Designing a minibinder against acyloxyacyl hydrolase

The target is acyloxyacyl hydrolase from Acidithiobacillaceae.

Target sequence: MRYPFLSLCRPMLRSGSFIALSLLAPAAQAVQIMGNSAPYLSVGAGVFNLVGAVNAYGYNHTPAEINVEYQTGDKLYGIGFAWGLLANSDGGVDGYGGLYSNIALTPHWILTPLAALSGYRQGSSKDLGSTFLFRLELGLAYQLDNGSRVGLKIAHLSNGDLYARNPGENEVLLTYAFPLD

Starting binder: SNPTFRFFFDADGNLVAAELFDSDTDAVVARIINGPDGTATAELRDDDGFIVTLIMDADTHEITFELSPDPN

Backbone model:
């Protein structure tokens, strides 16, 4: 059986910009914000600084990244807390914490938005114009029968133009998350 | 299952591909390809026998998702 391609949104990934995404679901299915669950640990791997703002500021390297993110099971109105760490192969490190949600698009497909505050140390990686940054994530994962989730995640770091320079960076990650009993 | 990540680099140290595979079965379940123009493609095999493809276009910054049958 073949179905048409799904085109979810057209985000603008620009330095200093926050992108508003439209959540789209088939007309026959209700989008549901998921409530309390087991807490999850998500491990991610992928690319840091994917198509940054016009290779601004002399850094045009796309290092590997590892990401680990803890997501609380207890939620208030479907909003939980998450915190995480990333490290890239150029020595950049970022720690972040913020709010997240799980949105069931289907019985198996889960959309996971996150908005967080972060502290960044560049090492030999990209100068992002400040230590303090905002982090936005959007994950799409398939939940397996055992409760684990295999997915893709996009992310953006920027300082929101709070500082003189706001280069920003974008990430694409493969994710594997599992419930913590 | 035992998920394992693998990274592939070019001579300059840029990540050109990453894989998530089940080390018990040696099956690649997800993959990223970072294209030379900065367009990224990622694939995820689901349990229903399909591949989800994400494309982040370097010029338009457009993100698209495609669902297609797994050829294997």
């Amino acid at each position: 059986m073949r179905y048409p391609f799904l085109s979810l949104c057209r985000p603008m990934l620009r330095s200093g910009s926050f992108i508003a995404l439209s959540l789209l679901a088939p007309a026959a299915q209700a989008v549901q914000i998921m409530g309390n669950s087991a807490p999850y640990l998500s491990v991610g791997a992928g690319v840091f600084n994917l198509v940054g703002a016009v290779n601004a500021y002399g850094y045009n390297h796309t290092p590997a990244e590892i990401n680990v993110e803890y997501q609380t099971g207890d939620k208030l109105y479907g909003i939980g807390f998450a915190w995480g760490l990333l490290a890239n192969s150029d020595g950049g490190v970022d720690g972040y914490g913020g709010l997240y949600s799980n949105i069931a698009l289907t019985p198996h497909w889960i959309l996971t938005p996150l908005a967080a505050l972060s502290g960044y140390r560049q090492g030999s990686s990209k100068d992002l114009g400040s230590t303090f940054l905002f982090r936005l994530e959007l994950g799409l994962a398939y939940q397996l029968d055992n409760g684990s989730r295999v997915g893709l995640k996009i992310a953006h770091l920027s300082n929101g133009d709070l500082y003189a320079r706001n280069p920003g960076e974008n990430e694409v990650l493969l994710t594997y998350a599992f419930p913590l009993d | 299952s035992n998920p394992t990540f693998r990274f592939f680099f070019d001579a300059d140290g840029n990540l050109v591909a990453a894989e998530l595979f089940d080390s018990d079965t040696d099956a690649v379940v997800a993959r990223i390809i970072n294209g030379p123009d900065g367009t990224a493609t990622a694939e995820l095999r689901d349990d229903d026998g399909f591949i989800v493809t994400l494309i982040m276009d370097a010029d338009t910054h457009e993100i698209t998702f495609e669902l297609s049958p797994d050829p294997n």

All structures and outcomes here are computational predictions, assessed at the interface, and none is a measurement.

1. The first round makes V28I and H61S in the starting binder. V28, in strand 3, has no lasting target contact, while the binder's H61, in strand 6, rests on target V51. Predicted affinity rises, and this becomes the template. I28 also makes no lasting contact, but S61 hydrogen-bonds to target N170, making it the likelier contributor. The pose shifts, adding a hydrogen bond from binder S1 to target Y176 and bringing binder A58 against target L50.

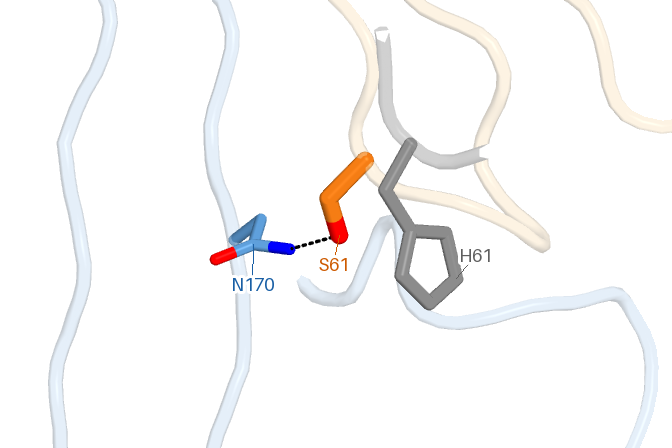
H61S beside target N170, with the old binder overlaid on the new pose (old side chain gray, new orange, target residues blue). In every panel, a dashed line is a polar contact in that particular model; the text goes by what most predictions agree on, which may be fewer bonds.

2. N14D alters a loop residue that touches target H61 and hydrogen-bonds to the T62 backbone, and L44M alters a strand 4 residue lying on target W109, V150, G151 and L152. The pair scores far below the template. M44 keeps those partners and D14 keeps the hydrogen bond, but loses target H61. The binder shifts, gaining a backbone bond from I63 to target A20 and losing its S1 and A58 contacts. Flexible methionine may fit less snugly than leucine.

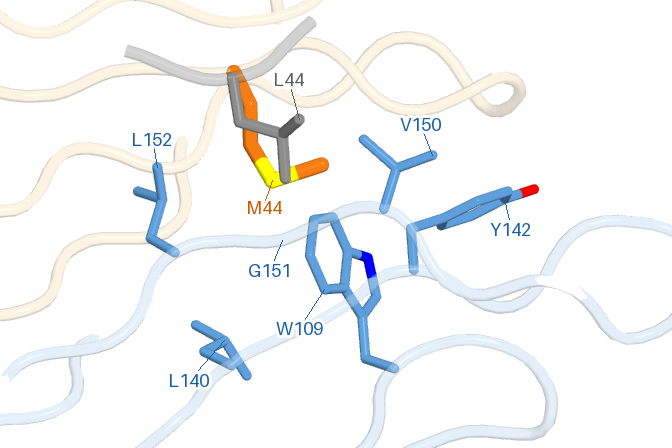
L44M among target W109, L140, Y142 and V150 to L152.

3. N14S shortens the residue beside target H61 and T62, and T41W enlarges one with no steady contact. Together they are predicted to be strongly deleterious. No reliable pose emerges, so the cause is unclear.

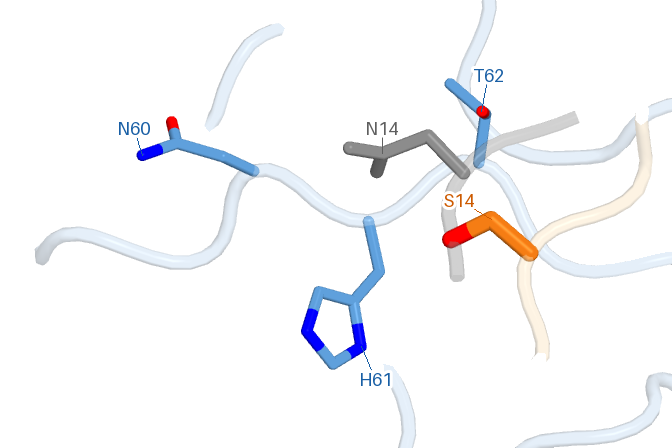
N14S near target N60, H61 and T62.

4. This round combines S1Q, F5I, N14E and M56Y. On the target, S1 bonds to Y176, F5 covers V43, A45 and L174, N14 meets H61 and T62, and M56 touches L50, I154, N170 and V172. Predicted affinity falls sharply. The binder cannot be placed with confidence, perhaps partly because isoleucine lacks the broad ring of F5.

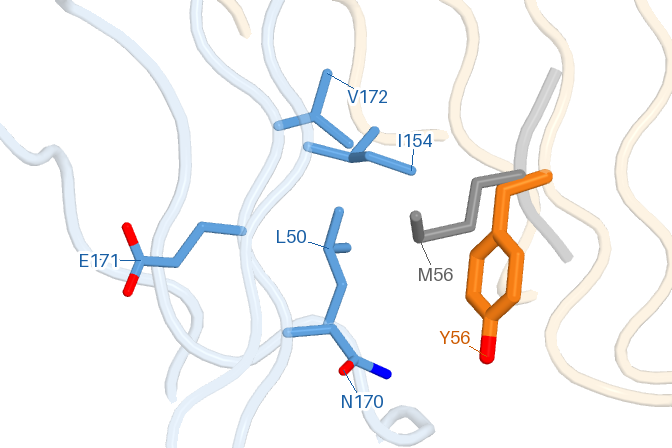
M56Y overlaid on the template pose, with target L50, I154, N170 and V172.

5. Next come S1T, L20S, A42T and D46E. S1 bonds to target Y176, L20 grazes target V150, L174 and T175, A42 sits on target L152, and D46 lies against target W109 and Y142. The variant is a much poorer predicted binder, with an uncertain pose. Larger side chains at 42 and 46 might crowd strand 4 against the target.

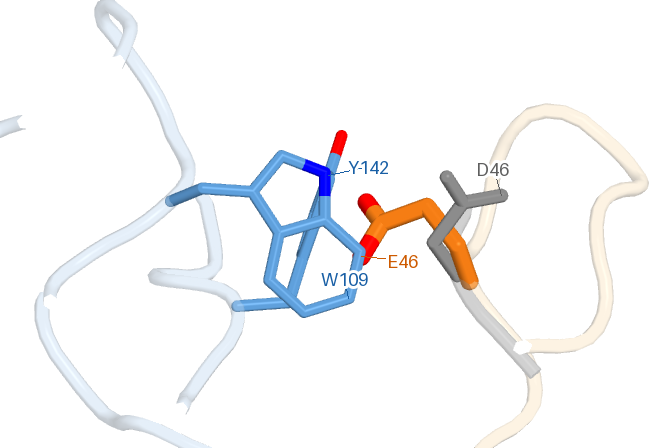
D46E overlaid on the template pose, with target W109 and Y142.

6. S1M, F8Y, N14D and L44G go in together. F8 has no steady partner, while S1, N14 and L44 meet target Y176, the H61 loop and the W109 patch, respectively. The set is expected to hurt badly, and yields no convincing complex. Glycine removes a well-packed side chain and tends to destabilize strands, a plausible cause.

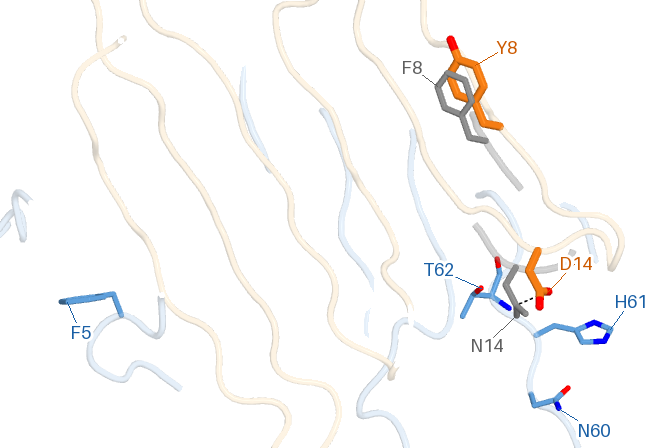
N14D and F8Y with target F5, N60, H61 and T62.

7. F7Y adds a hydroxyl to the strand 1 ring covering target A45, A64 and I66, and A18G trims a residue that brushes target L174. The result scores far below the template and has no dependable pose. A hydroxyl may be costly to bury on this nonpolar patch, or glycine may loosen strand 2.

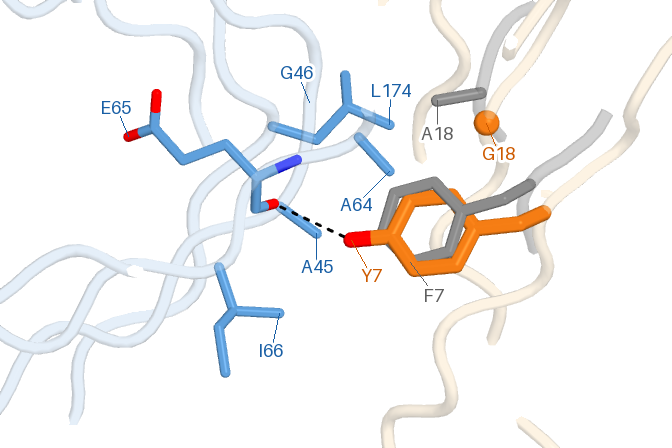
F7Y and A18G with target A45, A64, I66 and L174.

8. The changes are S1D, N14D, P36E and L44F. P36 lacks a steady contact, whereas S1 reaches target Y176, N14 the target's H61 loop and L44 its W109 patch. Predicted affinity drops steeply, and the placement is unresolved. Either the bulkier ring or the added negative charge could be responsible.

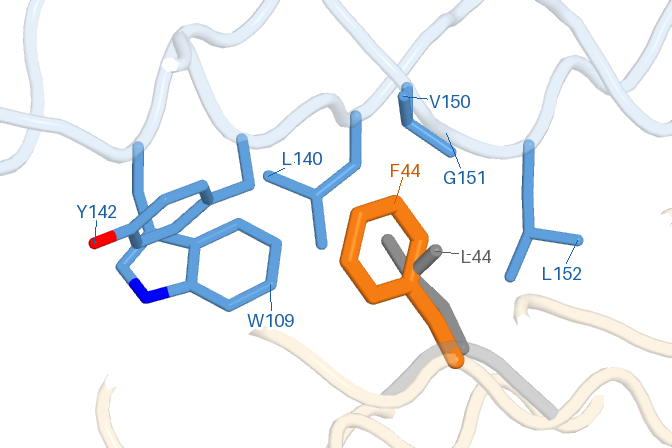
L44F among target W109, L140, Y142 and V150 to L152.

9. Here L44W joins D59V, S61W and E66N. L44 occupies the target's W109 patch, D59 skims target G52 and A53, S61 bonds to target N170, and E66 grazes target S17. This is a far poorer predicted binder. In a shifted pose, W44 gains target Y142 but loses L152, and W61 trades its hydrogen bond for packing on target L136 to L138 and I154 to H156. V59 stays peripheral and N66 meets target F18. The large rings may displace the sheet, since binder I32 loses target L173 and binder N34 loses its bond to target T62.

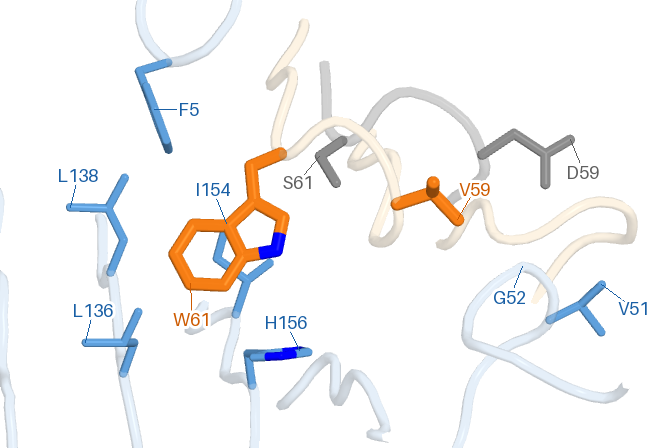
S61W and D59V, with the old binder overlaid on the new pose, near target G52, L136, L138, I154 and H156.

10. A17Q changes a residue without a steady contact, and I32P replaces the strand 3 side chain on target V172, L173 and L174. The pair is predicted to be highly deleterious, and no trustworthy pose results. Proline lacks the backbone NH used in strand pairing, so it probably disrupts the sheet.

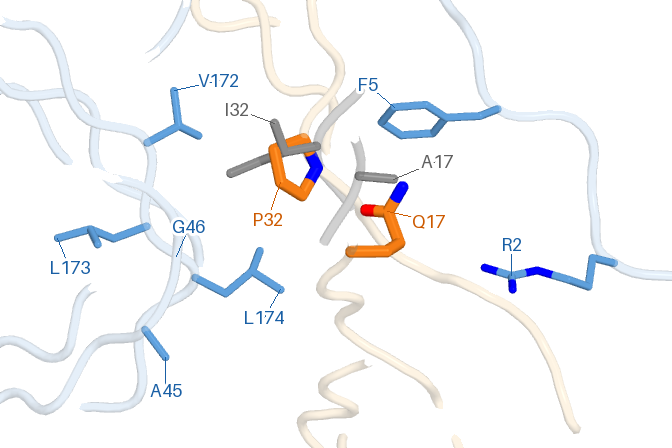
I32P and A17Q with target A45, G46 and V172 to L174.

11. This round tries F5V, A17L, L67M and P69Y. Binder F5 lies over target V43, A45 and L174, L67 touches target L23, and the other two have no stable partners. The variant scores far lower, with no settled binding mode. As in round 4, losing the F5 ring is a reasonable suspect.

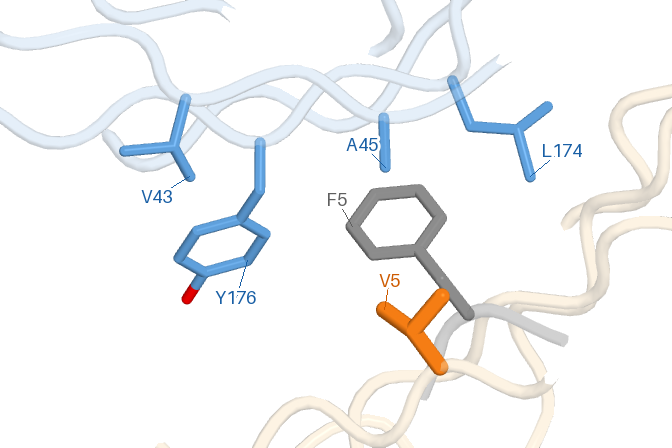
F5V against target V43, A45, L174 and Y176.

12. F9I, L20K, I32V and V52L all alter nonpolar residues. F9 rests on target A64, L20 lightly meets target V150, L174 and T175, I32 spans target V172 to L174, and V52 touches target W109. The combination is expected to hurt greatly, and the pose is indeterminate. Lysine near a greasy surface may contribute, as may the shorter side chain at 32.

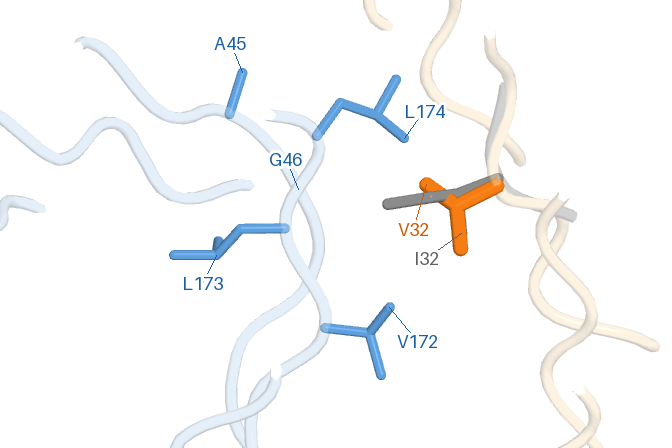
I32V overlaid on the template pose, with target A45, G46 and V172 to L174.

13. F9Y comes with P36A, D59T and E66K. Only F9 has a firm contact, on target A64, while D59 brushes target G52 and A53 and E66 brushes target S17. Predicted affinity falls a long way. With no credible pose, the contacts do not explain why.

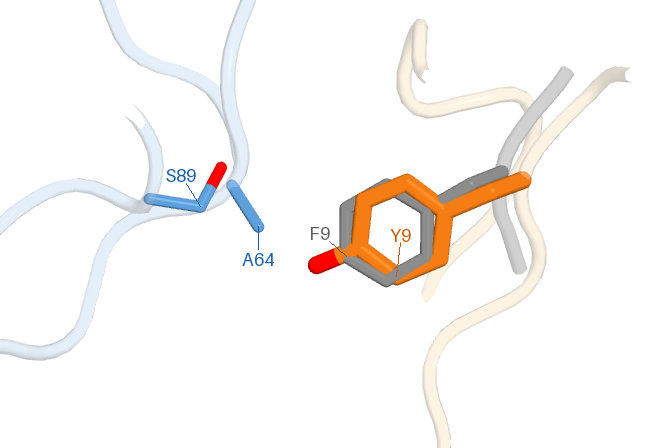
F9Y beside target A64 and S89.

14. F7W enlarges the ring on target A45, A64 and I66, and D10S changes a loop residue with no lasting contact. The design scores far below the template and cannot be positioned reliably. Taken with round 7, this suggests a site sized for phenylalanine, though neither substitution is tested alone.

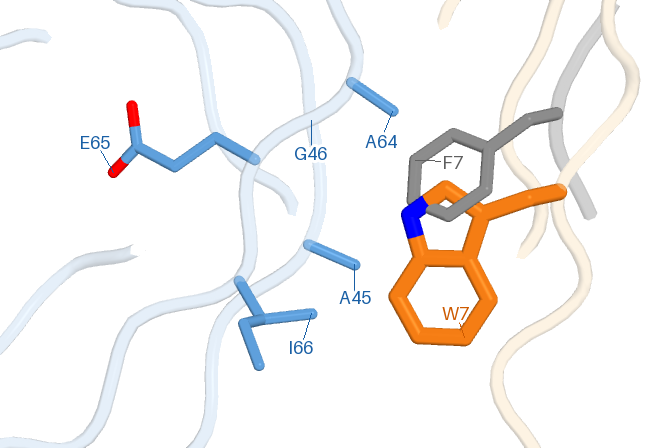
F7W with target A45, G46, A64, E65 and I66.

15. A30L enlarges a strand 3 residue facing target L174, and L44M revisits the leucine on the target's W109 patch. The changes are predicted to be severely deleterious, leaving no well-defined complex. Since M44 still allows a pose in round 2, crowding at position 30 may be an added problem.

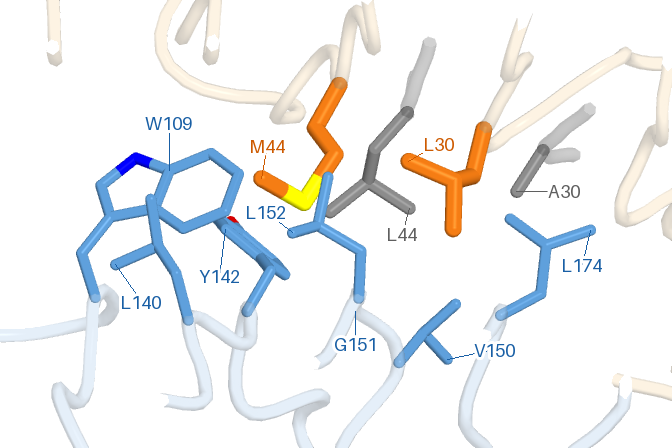
L44M and A30L with target W109, V150, L152 and L174.

16. This round makes P3F, N14D, T39I and M56F. P3 touches target Y176, N14 meets target H61 and T62, T39 has no steady partner, and M56 lies on target L50, I154, N170 and V172. The variant scores far above the template and replaces it. F3 reaches target V150 as well as Y176, D14 keeps its contacts and adds packing against target T62, I39 makes no steady contact, and F56 retains all its partners but I154. The pose shifts, and the hydrogen bonds from binder S1 and S61 disappear. The rigid rings plausibly suit these largely nonpolar patches, but no change is isolated, and N14D also appears in much poorer variants.

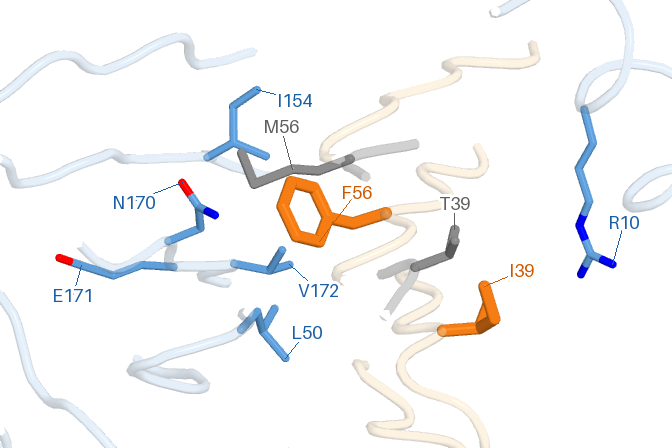
M56F and T39I with target L50, I154, N170 and V172.

The best design is that of round 16, which carries P3F, N14D, V28I, T39I, M56F and H61S. It is a far better predicted binder than the start, with a confidently modelled interface.

Final binder: SNFTFRFFFDADGDLVAAELFDSDTDAIVARIINGPDGIATAELRDDDGFIVTLIFDADTSEITFELSPDPN

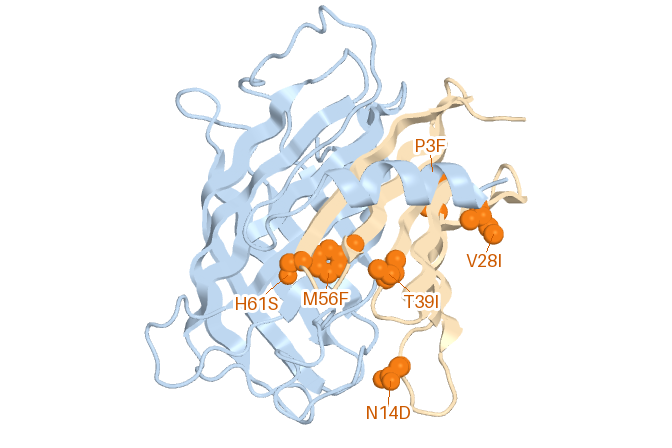
The final complex, with the target pale blue, the binder pale orange and side chains that differ from the start as orange spheres.

The predictions favor a broad nonpolar sheet laid across the target's strands. In binder strand 1, that means phenylalanine at 3, 5, 7 and 9, covering target V150 and Y176, V43 and L174, A45 and I66, and A64. In the middle, they favor branched aliphatic residues, I32 on target V172 to L174 and L44 on target W109 and V150 to L152, with small alanines at 30 and 42. Phenylalanine suits position 56, against target L50 and V172. At the edge, binder D14, N34 and the L15 backbone hydrogen-bond to target T62, and binder D48 to target Y142.

The predictions disfavor variants that replace L44, shrink F5, add a hydroxyl or bulk to F7, enlarge those alanines, make L20 polar, or put glycine or proline into the middle strands. Each of these comes bundled with other changes, so treat them as cautions rather than proven single-residue effects.